Scientist: The target is a DUF167 domain-containing protein: MLYRVSVSFHKNYLTIKNDSIEIGIMEKPVKGKANAVIVKQIAKHLGVSKSKVRIIAGEKSQDKIIEVMS

The starting design is a 123-residue nanobody: QLQLQESGPGLVKPSETLSLTCTVSGGSISTPYVLWGWIRQPPGKGLEWIGDIYYKGDTHYNPSLENRVTISVDTSKNQFSLKLSSVTAADTAVYYCARKAFDDRTQRIKRVRGQGTLVTVSS

Structure prediction before any mutation:
Amino acid sequence: MLYRVSVSFHKNYLTIKNDSIEIGIMEKPVKGKANAVIVKQIAKHLGVSKSKVRIIAGEKSQDKIIEVMS
Amino acid sequence: QLQLQESGPGLVKPSETLSLTCTVSGGSISTPYVLWGWIRQPPGKGLEWIGDIYYKGDTHYNPSLENRVTISVDTSKNQFSLKLSSVTAADTAVYYCARKAFDDRTQRIKRVRGQGTLVTVSS
Repeated sequence: MLYRVSVSFHKNYLTIKNDSIEIGIMEKPVKGKANAVIVKQIAKHLGVSKSKVRIIAGEKSQDKIIEVMS
Repeated sequence: QLQLQESGPGLVKPSETLSLTCTVSGGSISTPYVLWGWIRQPPGKGLEWIGDIYYKGDTHYNPSLENRVTISVDTSKNQFSLKLSSVTAADTAVYYCARKAFDDRTQRIKRVRGQGTLVTVSS
């Protein structure tokens, strides 16, 4: 399942509408750290293992494409 | 209207490399947040995802195929390609190229695919 993900910083929230995720994280905008938090929080919200959530485009961008495996 | 067209040999010998090209017309391959992909359907089976590429070169592949798959993009030709090495009869399938893009109007990922091309692996 593919999602377009919009990332914000300095806020904590997660909203899903259809194939769009808006996520806010409190982590600093250091991309390696932010990406790990994004994957963890999306996996937790969807009730899946982190291994089923992968960033497939926009690794260094606030606009990402993420795959969630069934 | 955006169109995808597969091209390449329809017959490949066992142990050789299957090589296909997808030509994109009516739109640019160099489009942010769009995935360009390959899928296949073996005879009598469902669709199997092979992999995707982002126009900047990022790839991700089906784990069952990843050791044999290379997907590449040539933005100057508005094309992307598939190479699948060491083929066997199990790789006989209709191969489709595809575009996956988020549609702001529906808030959903939309998929467009080509007509498909049969590749037979046979001596």

How does it sit, numbering each chain sequentially instead of by an antibody scheme?

Colleague: The complexes are modeled, so every structure and binding outcome is a prediction, not a measurement. The nanobody lies against the target's strands and adjoining loops. CDR1 meets target L2, I56, S61, D63 and I65, while CDR2 rests on target R54, I56 and A57. CDR3 covers target L2, R4 and S20 and hydrogen-bonds to the loop at N18 and D19.

Scientist: Call the best design so far the template. Its Y33, in CDR1, contacts target D63 and I65 and hydrogen-bonds to S61 and the D63 backbone. Consider Y33K. Does it raise, lower, or preserve binding?

Colleague: It lowers predicted binding sharply, and no reliable pose emerges. A flexible, charged lysine probably cannot replace the ring's packing. The template keeps Y33.

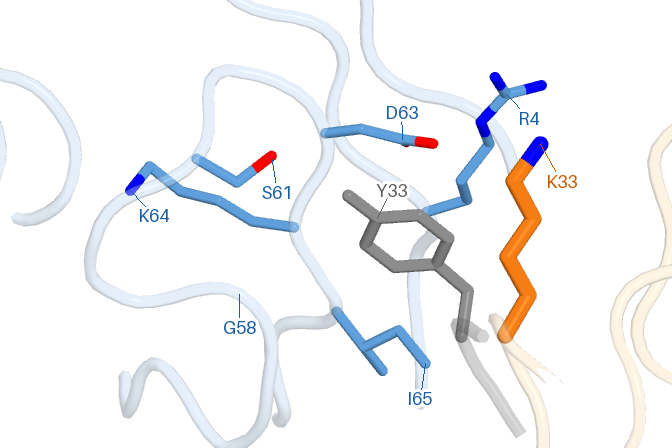
Binder edit Y33K, with the old side chain gray, the new one orange, and target residues including S61, D63 and I65 blue. The close-ups each come from a single predicted structure, whose polar contacts are dashed; only those that persist from model to model count as bonds in the text.

Scientist: Next door, binder P32 has no consistent target contact. Is the P32R variant a stronger binder?

Colleague: Yes, it is predicted to be stronger, and it becomes the template. The arginine lies against target D63 and forms a salt bridge, the likely source of the gain. Binder Y33 exchanges its earlier hydrogen bonds for a new one to target D63, and trades contact with I65 for R4. Binder Y54 picks up target I65.

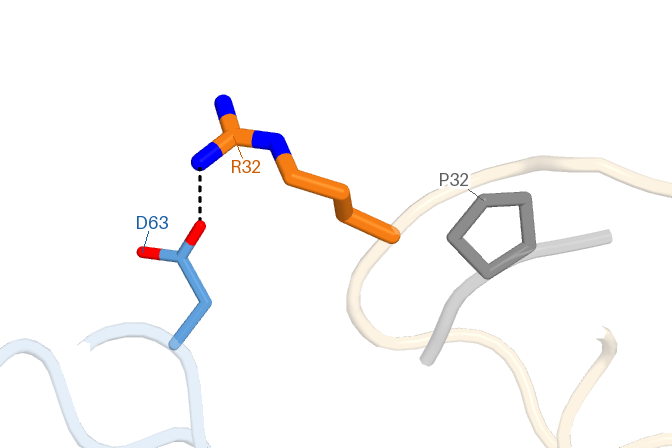
Binder edit P32R beside target D63.

Scientist: In CDR3, I109 sits against target L2 and D19, with a backbone hydrogen bond to D19. Weaker or stronger: the binder with I109K?

Colleague: Much weaker in the prediction, with no dependable placement, so I109 stays. Although lysine might seem suited to an aspartate, nonpolar packing against target L2 probably matters more.

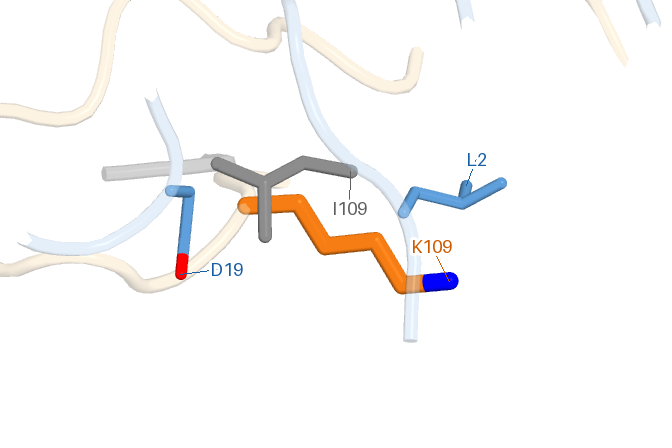
Binder edit I109K, overlaid on the earlier pose, with target L2 and D19.

Scientist: CDR3's D104 forms a salt bridge with target R4. I'm tempted to drop D104Y from the panel. Would that mean missing a better binder?

Colleague: Yes, keep it; it is predicted to bind better and joins the template. The tyrosine only grazes target R4, and binder F102 loses contact with target D19. These contacts do not explain the improvement.

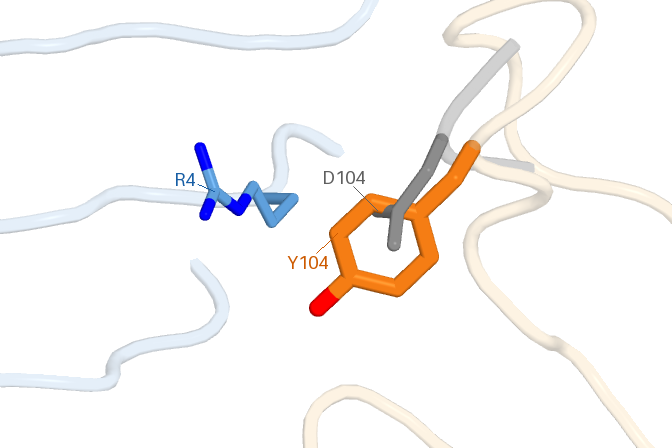
Binder edit D104Y beside target R4.

Scientist: In CDR2, D58 touches target A57 and hydrogen-bonds to the backbone of target G58. Is D58W worth synthesizing if my goal is tighter binding?

Colleague: No, it is expected to bind far worse. Tryptophan still meets target A57, but the hydrogen bond disappears. Among other rearrangements, binder Y33 loses target R4 and binder Y54 loses target I65. A small polar residue seems better suited to this spot, where a strand runs into a loop.

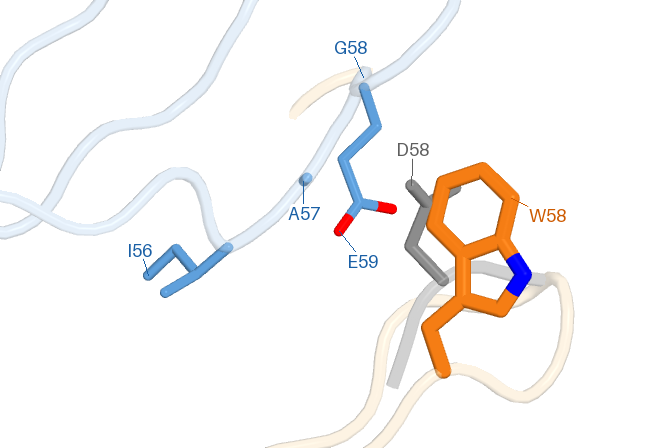
Binder edit D58W with target I56, A57, G58 and E59.

Scientist: H60, also in CDR2, rests on target R54 and I56. Consider H60Y. Does binding rise, fall, or hold?

Colleague: Predicted binding falls steeply. Tyrosine hydrogen-bonds to target R54 but leaves I56, while binder Y54 and D58 lose their packing against target I65 and A57, respectively. The larger ring may unsettle the rest of CDR2.

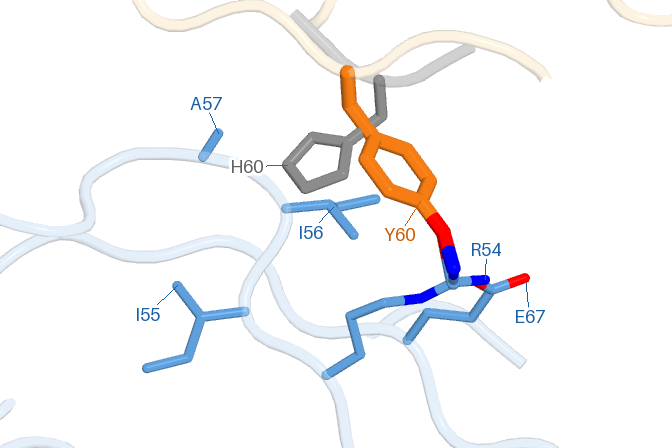
Binder edit H60Y with target residues including R54, I56 and A57.

Scientist: Binder R32 has its salt bridge to target D63. With Y104 now present, is the reversion R32P a stronger binder?

Colleague: No, it is modeled as weaker, so R32 stays. Proline makes no lasting target contact, and gains elsewhere do not compensate. This supports the value of the charge pair in a second background.

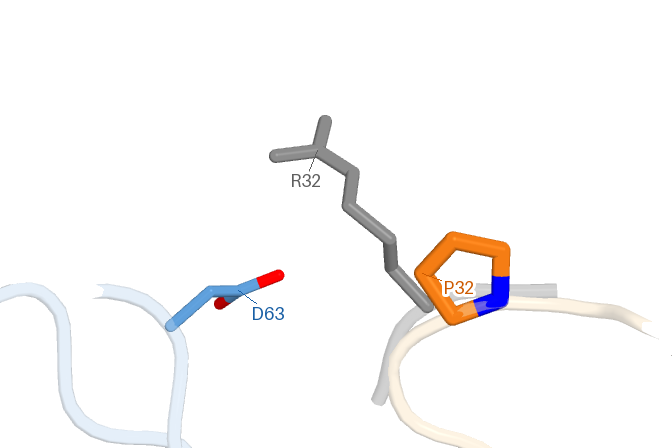
Binder edit R32P beside target D63.

Scientist: CDR3's R108 lies along target N18 and D19 and hydrogen-bonds to N18. Weaker or stronger with R108Y?

Colleague: Far weaker by prediction, and the complex has no trustworthy arrangement. Arginine's long, flexible, polar side chain probably fits this loop in a way that a rigid ring cannot.

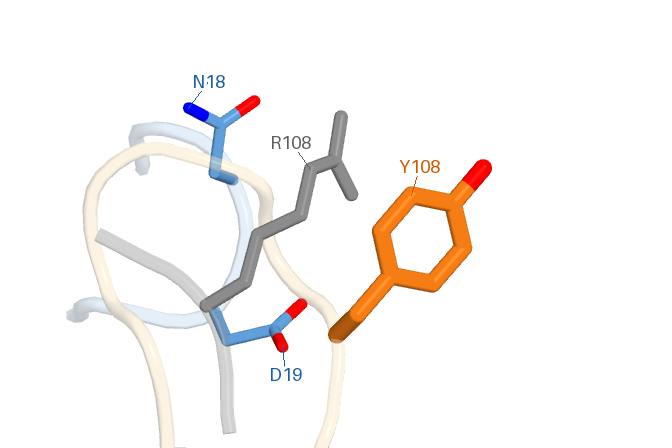
Binder edit R108Y, overlaid on the earlier pose, with target N18 and D19.

Scientist: Binder Y33 now touches target R4, D63 and K64 and hydrogen-bonds to D63. Would dropping Y33P mean missing a better binder?

Colleague: No, drop it; computed binding declines. Proline contacts target D63, K64 and I65 but makes no hydrogen bond. Binder R32 also loses its salt bridge, and CDR2 sheds some packing, suggesting that tyrosine helps position its neighbors.

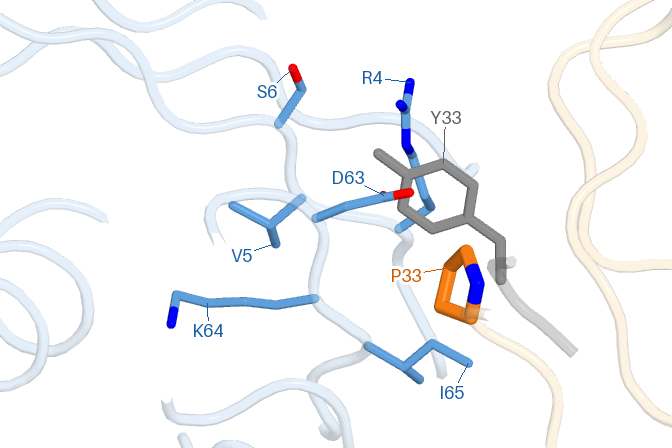
Binder edit Y33P with target residues including R4, D63, K64 and I65.

Scientist: F102 in CDR3 presses against target R4 and S20. Is F102L worth making for tighter binding?

Colleague: No, the prediction is much worse. The nanobody adopts a different pose, with leucine against target L2 and I65. The broad, flat phenylalanine ring may be needed to hold CDR3 in its original place.

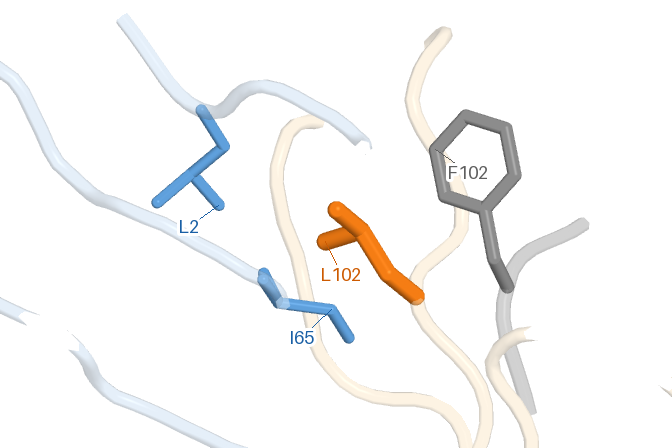
Binder edit F102L with target L2 and I65, the old binder overlaid on the new pose.

Scientist: Back to binder H60, against target R54 and I56. Does H60V raise, lower, or preserve binding?

Colleague: It roughly preserves predicted binding, and the template keeps histidine. Valine retains only target I56, so a compact side chain touching that residue appears sufficient.

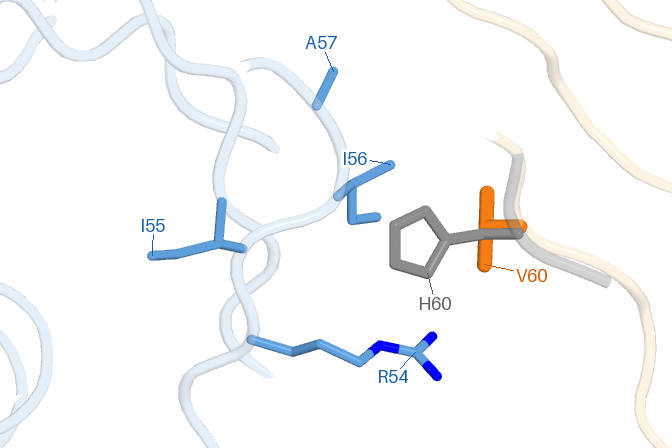
Binder edit H60V with target R54, I55, I56 and A57.

Scientist: CDR3's R111 just brushes target L2. Is the R111G variant a stronger binder?

Colleague: No, it is predicted to be far weaker. Glycine has no stable target contact, and the pose shifts: binder Y33 loses its hydrogen bond to target D63 and bonds to the backbone of target V5. So slight an original contact hardly explains the loss, but glycine may make CDR3 too flexible.

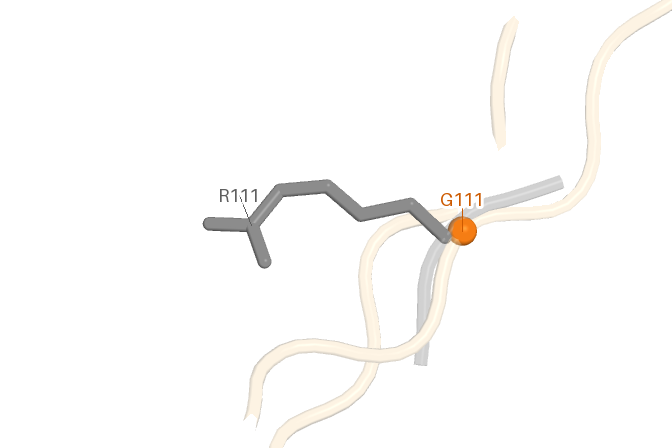
Binder edit R111G, with the old binder overlaid on the new pose and no target residue near enough to draw.

Scientist: V34 in CDR1 makes only glancing contact with target I65. Weaker or stronger with V34T?

Colleague: Stronger, according to the prediction, so T34 joins R32 and Y104 in the template. Threonine adds a hydroxyl within a similar shape, yet is just as marginal against target I65. The contacts leave this gain unexplained.

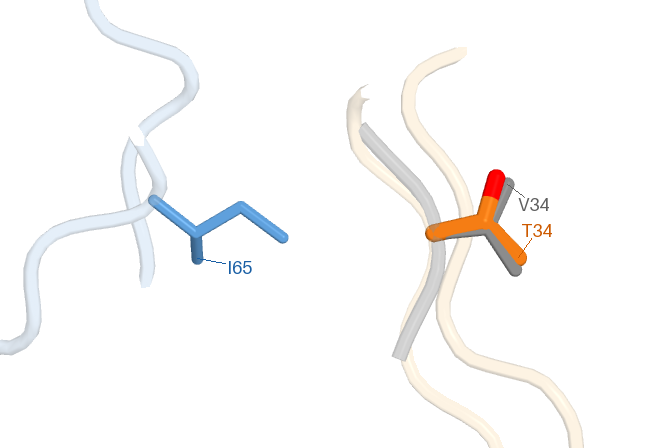
Binder edit V34T beside target I65.

Scientist: In this template, binder H60 touches only target I56. If I leave out H60Y here, do I miss a better binder?

Colleague: No, modeled binding declines. Tyrosine contacts target R54 and I56 and hydrogen-bonds to R54 and E67, while binder L35 gains target I56. Those additions do not account for a loss; perhaps accommodating the larger ring costs more than they return.

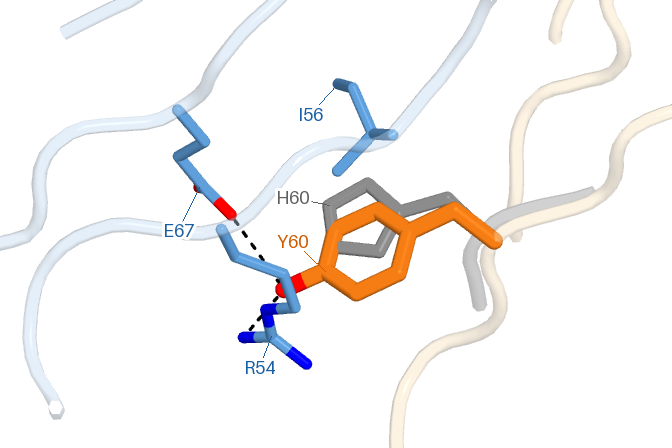
Binder edit H60Y with target R54, I56 and E67.

Scientist: CDR2's Y54 rests against target A57 and I65. Is Y54F worth synthesizing for tighter binding?

Colleague: Probably not; predicted binding looks about unchanged, and Y54 stays. Phenylalanine keeps both contacts and adds target G58, D63 and K64. Binder Y55 gains a hydrogen bond to target D63, while CDR1's packing rearranges. The ring seems to do the work here, with the hydroxyl dispensable.

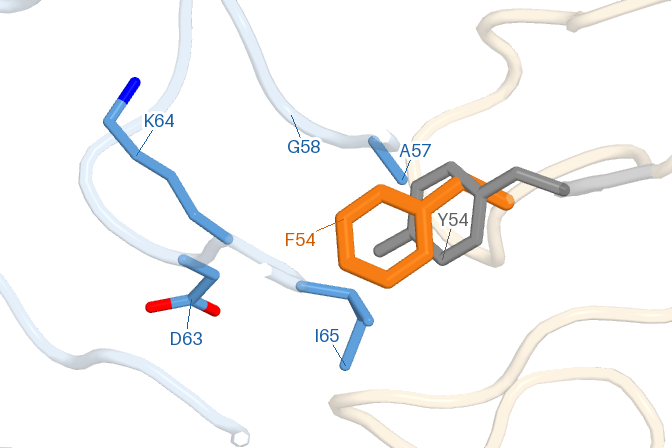
Binder edit Y54F with target A57, G58, D63, K64 and I65.

Scientist: Binder Y33 still meets target R4, D63 and K64, with its hydrogen bond to D63. Consider Y33H. What happens to binding?

Colleague: It drops greatly in the prediction. Histidine touches target R4, D63 and I65 without that hydrogen bond, perhaps because it is too short. A new salt bridge between binder R108 and target D19 does not rescue it.

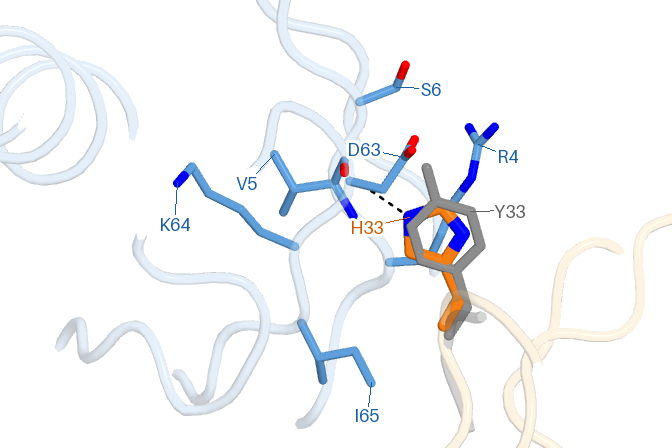
Binder edit Y33H with target residues including R4, D63, K64 and I65.

Scientist: L35 in CDR1 leans on target I65. Does the L35S variant bind more strongly?

Colleague: No, it is computed to be much weaker. Serine holds no regular contact, and the nanobody sits differently. A small polar side chain probably cannot sustain the hydrophobic contact that helps seat CDR1.

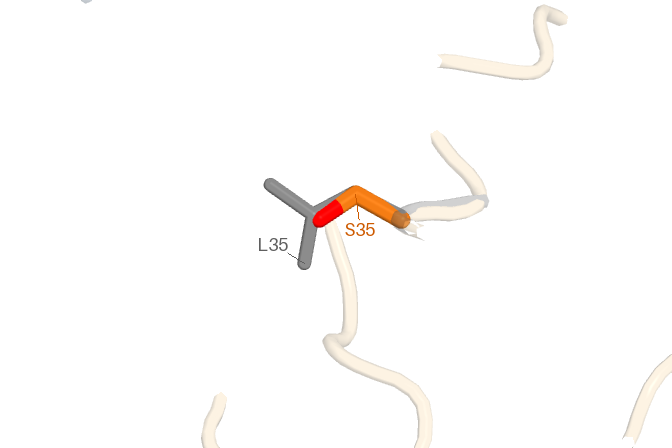
Binder edit L35S, with the old binder overlaid on the new pose and no target residue near enough to draw.

Scientist: Binder D58 sits against target A57 in this template. Weaker or stronger with D58M?

Colleague: Far weaker, as modeled. Methionine meets target I56 instead. Binder L35 also gains that contact, but binder Y54 loses target I65. As with tryptophan, a larger nonpolar residue seems to disturb CDR2, though the effects of size and lost charge cannot be separated.

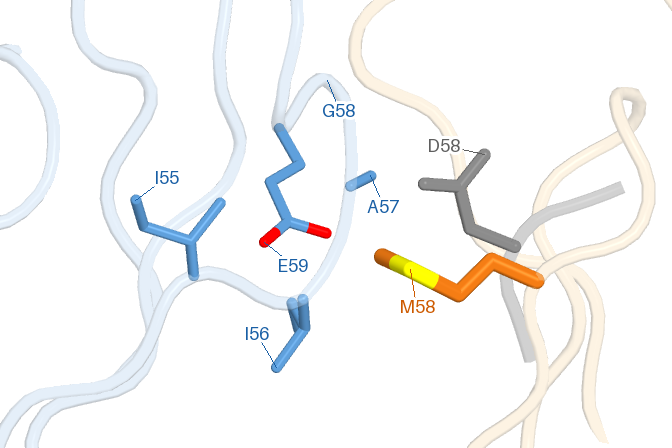
Binder edit D58M with target residues including I56, A57 and G58.

Scientist: Y33F removes the hydroxyl from binder Y33, which contacts target R4, D63 and K64 and hydrogen-bonds to D63. Would dropping it mean missing a better binder?

Colleague: No, drop it; expected binding declines sharply. Phenylalanine touches the same residues but lacks the hydrogen bond, and binder R32 loses its packing against target D63. That points to the hydroxyl as crucial here, unlike at binder position 54.

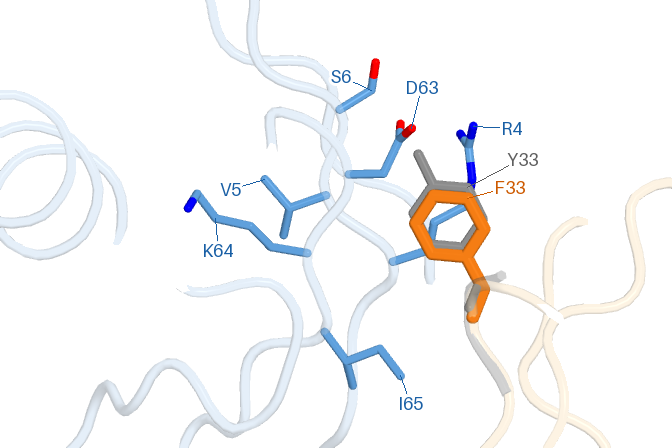
Binder edit Y33F with target residues including R4, D63 and K64.

Scientist: Which design comes out best overall?

Colleague: The one carrying P32R, V34T and D104Y. It is predicted to bind far better than the start, with moderate confidence in the modeled interface. Its sequence is: QLQLQESGPGLVKPSETLSLTCTVSGGSISTRYTLWGWIRQPPGKGLEWIGDIYYKGDTHYNPSLENRVTISVDTSKNQFSLKLSSVTAADTAVYYCARKAFDYRTQRIKRVRGQGTLVTVSS

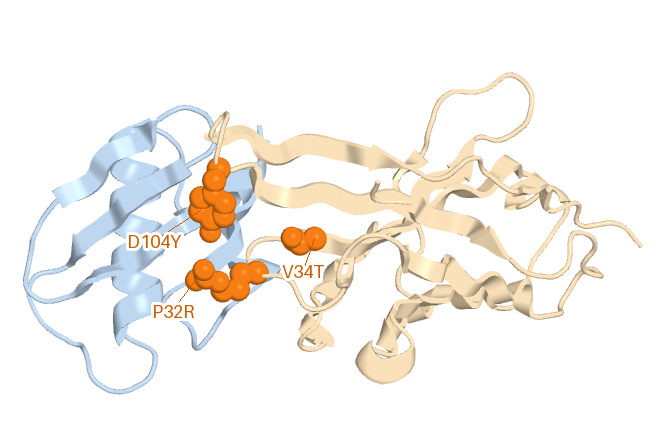
The whole final complex, with the target pale blue, the binder pale orange, and the changed side chains R32, T34 and Y104 as orange spheres.

Scientist: So what does this target want from a binder?

Colleague: The predictions favor a CDR1 that engages target D63 twice, through an arginine salt bridge from position 32 and a tyrosine hydrogen bond from 33. Target I65 and A57 suit hydrophobic packing, supplied by binder L35 and an aromatic ring at 54. Elsewhere in CDR2, they favor aspartate at 58 and a compact residue at 60, either histidine or valine, against target I56.

In CDR3, they favor F102 over target R4 and S20, R108 along the target's N18 and D19 loop, and nonpolar I109 against target L2, with backbone hydrogen bonds securing that loop. Binder T34, Y104 and R111 are also preferred, despite little direct contact.

They argue against replacing binder Y33, even with a close relative, putting large nonpolar residues at 58 or tyrosine at 60 or 108, shrinking L35 or F102, and placing lysine at 109 or glycine at 111. Extra contacts alone are a poor guide, since a variant can gain hydrogen bonds and still be predicted to bind more weakly.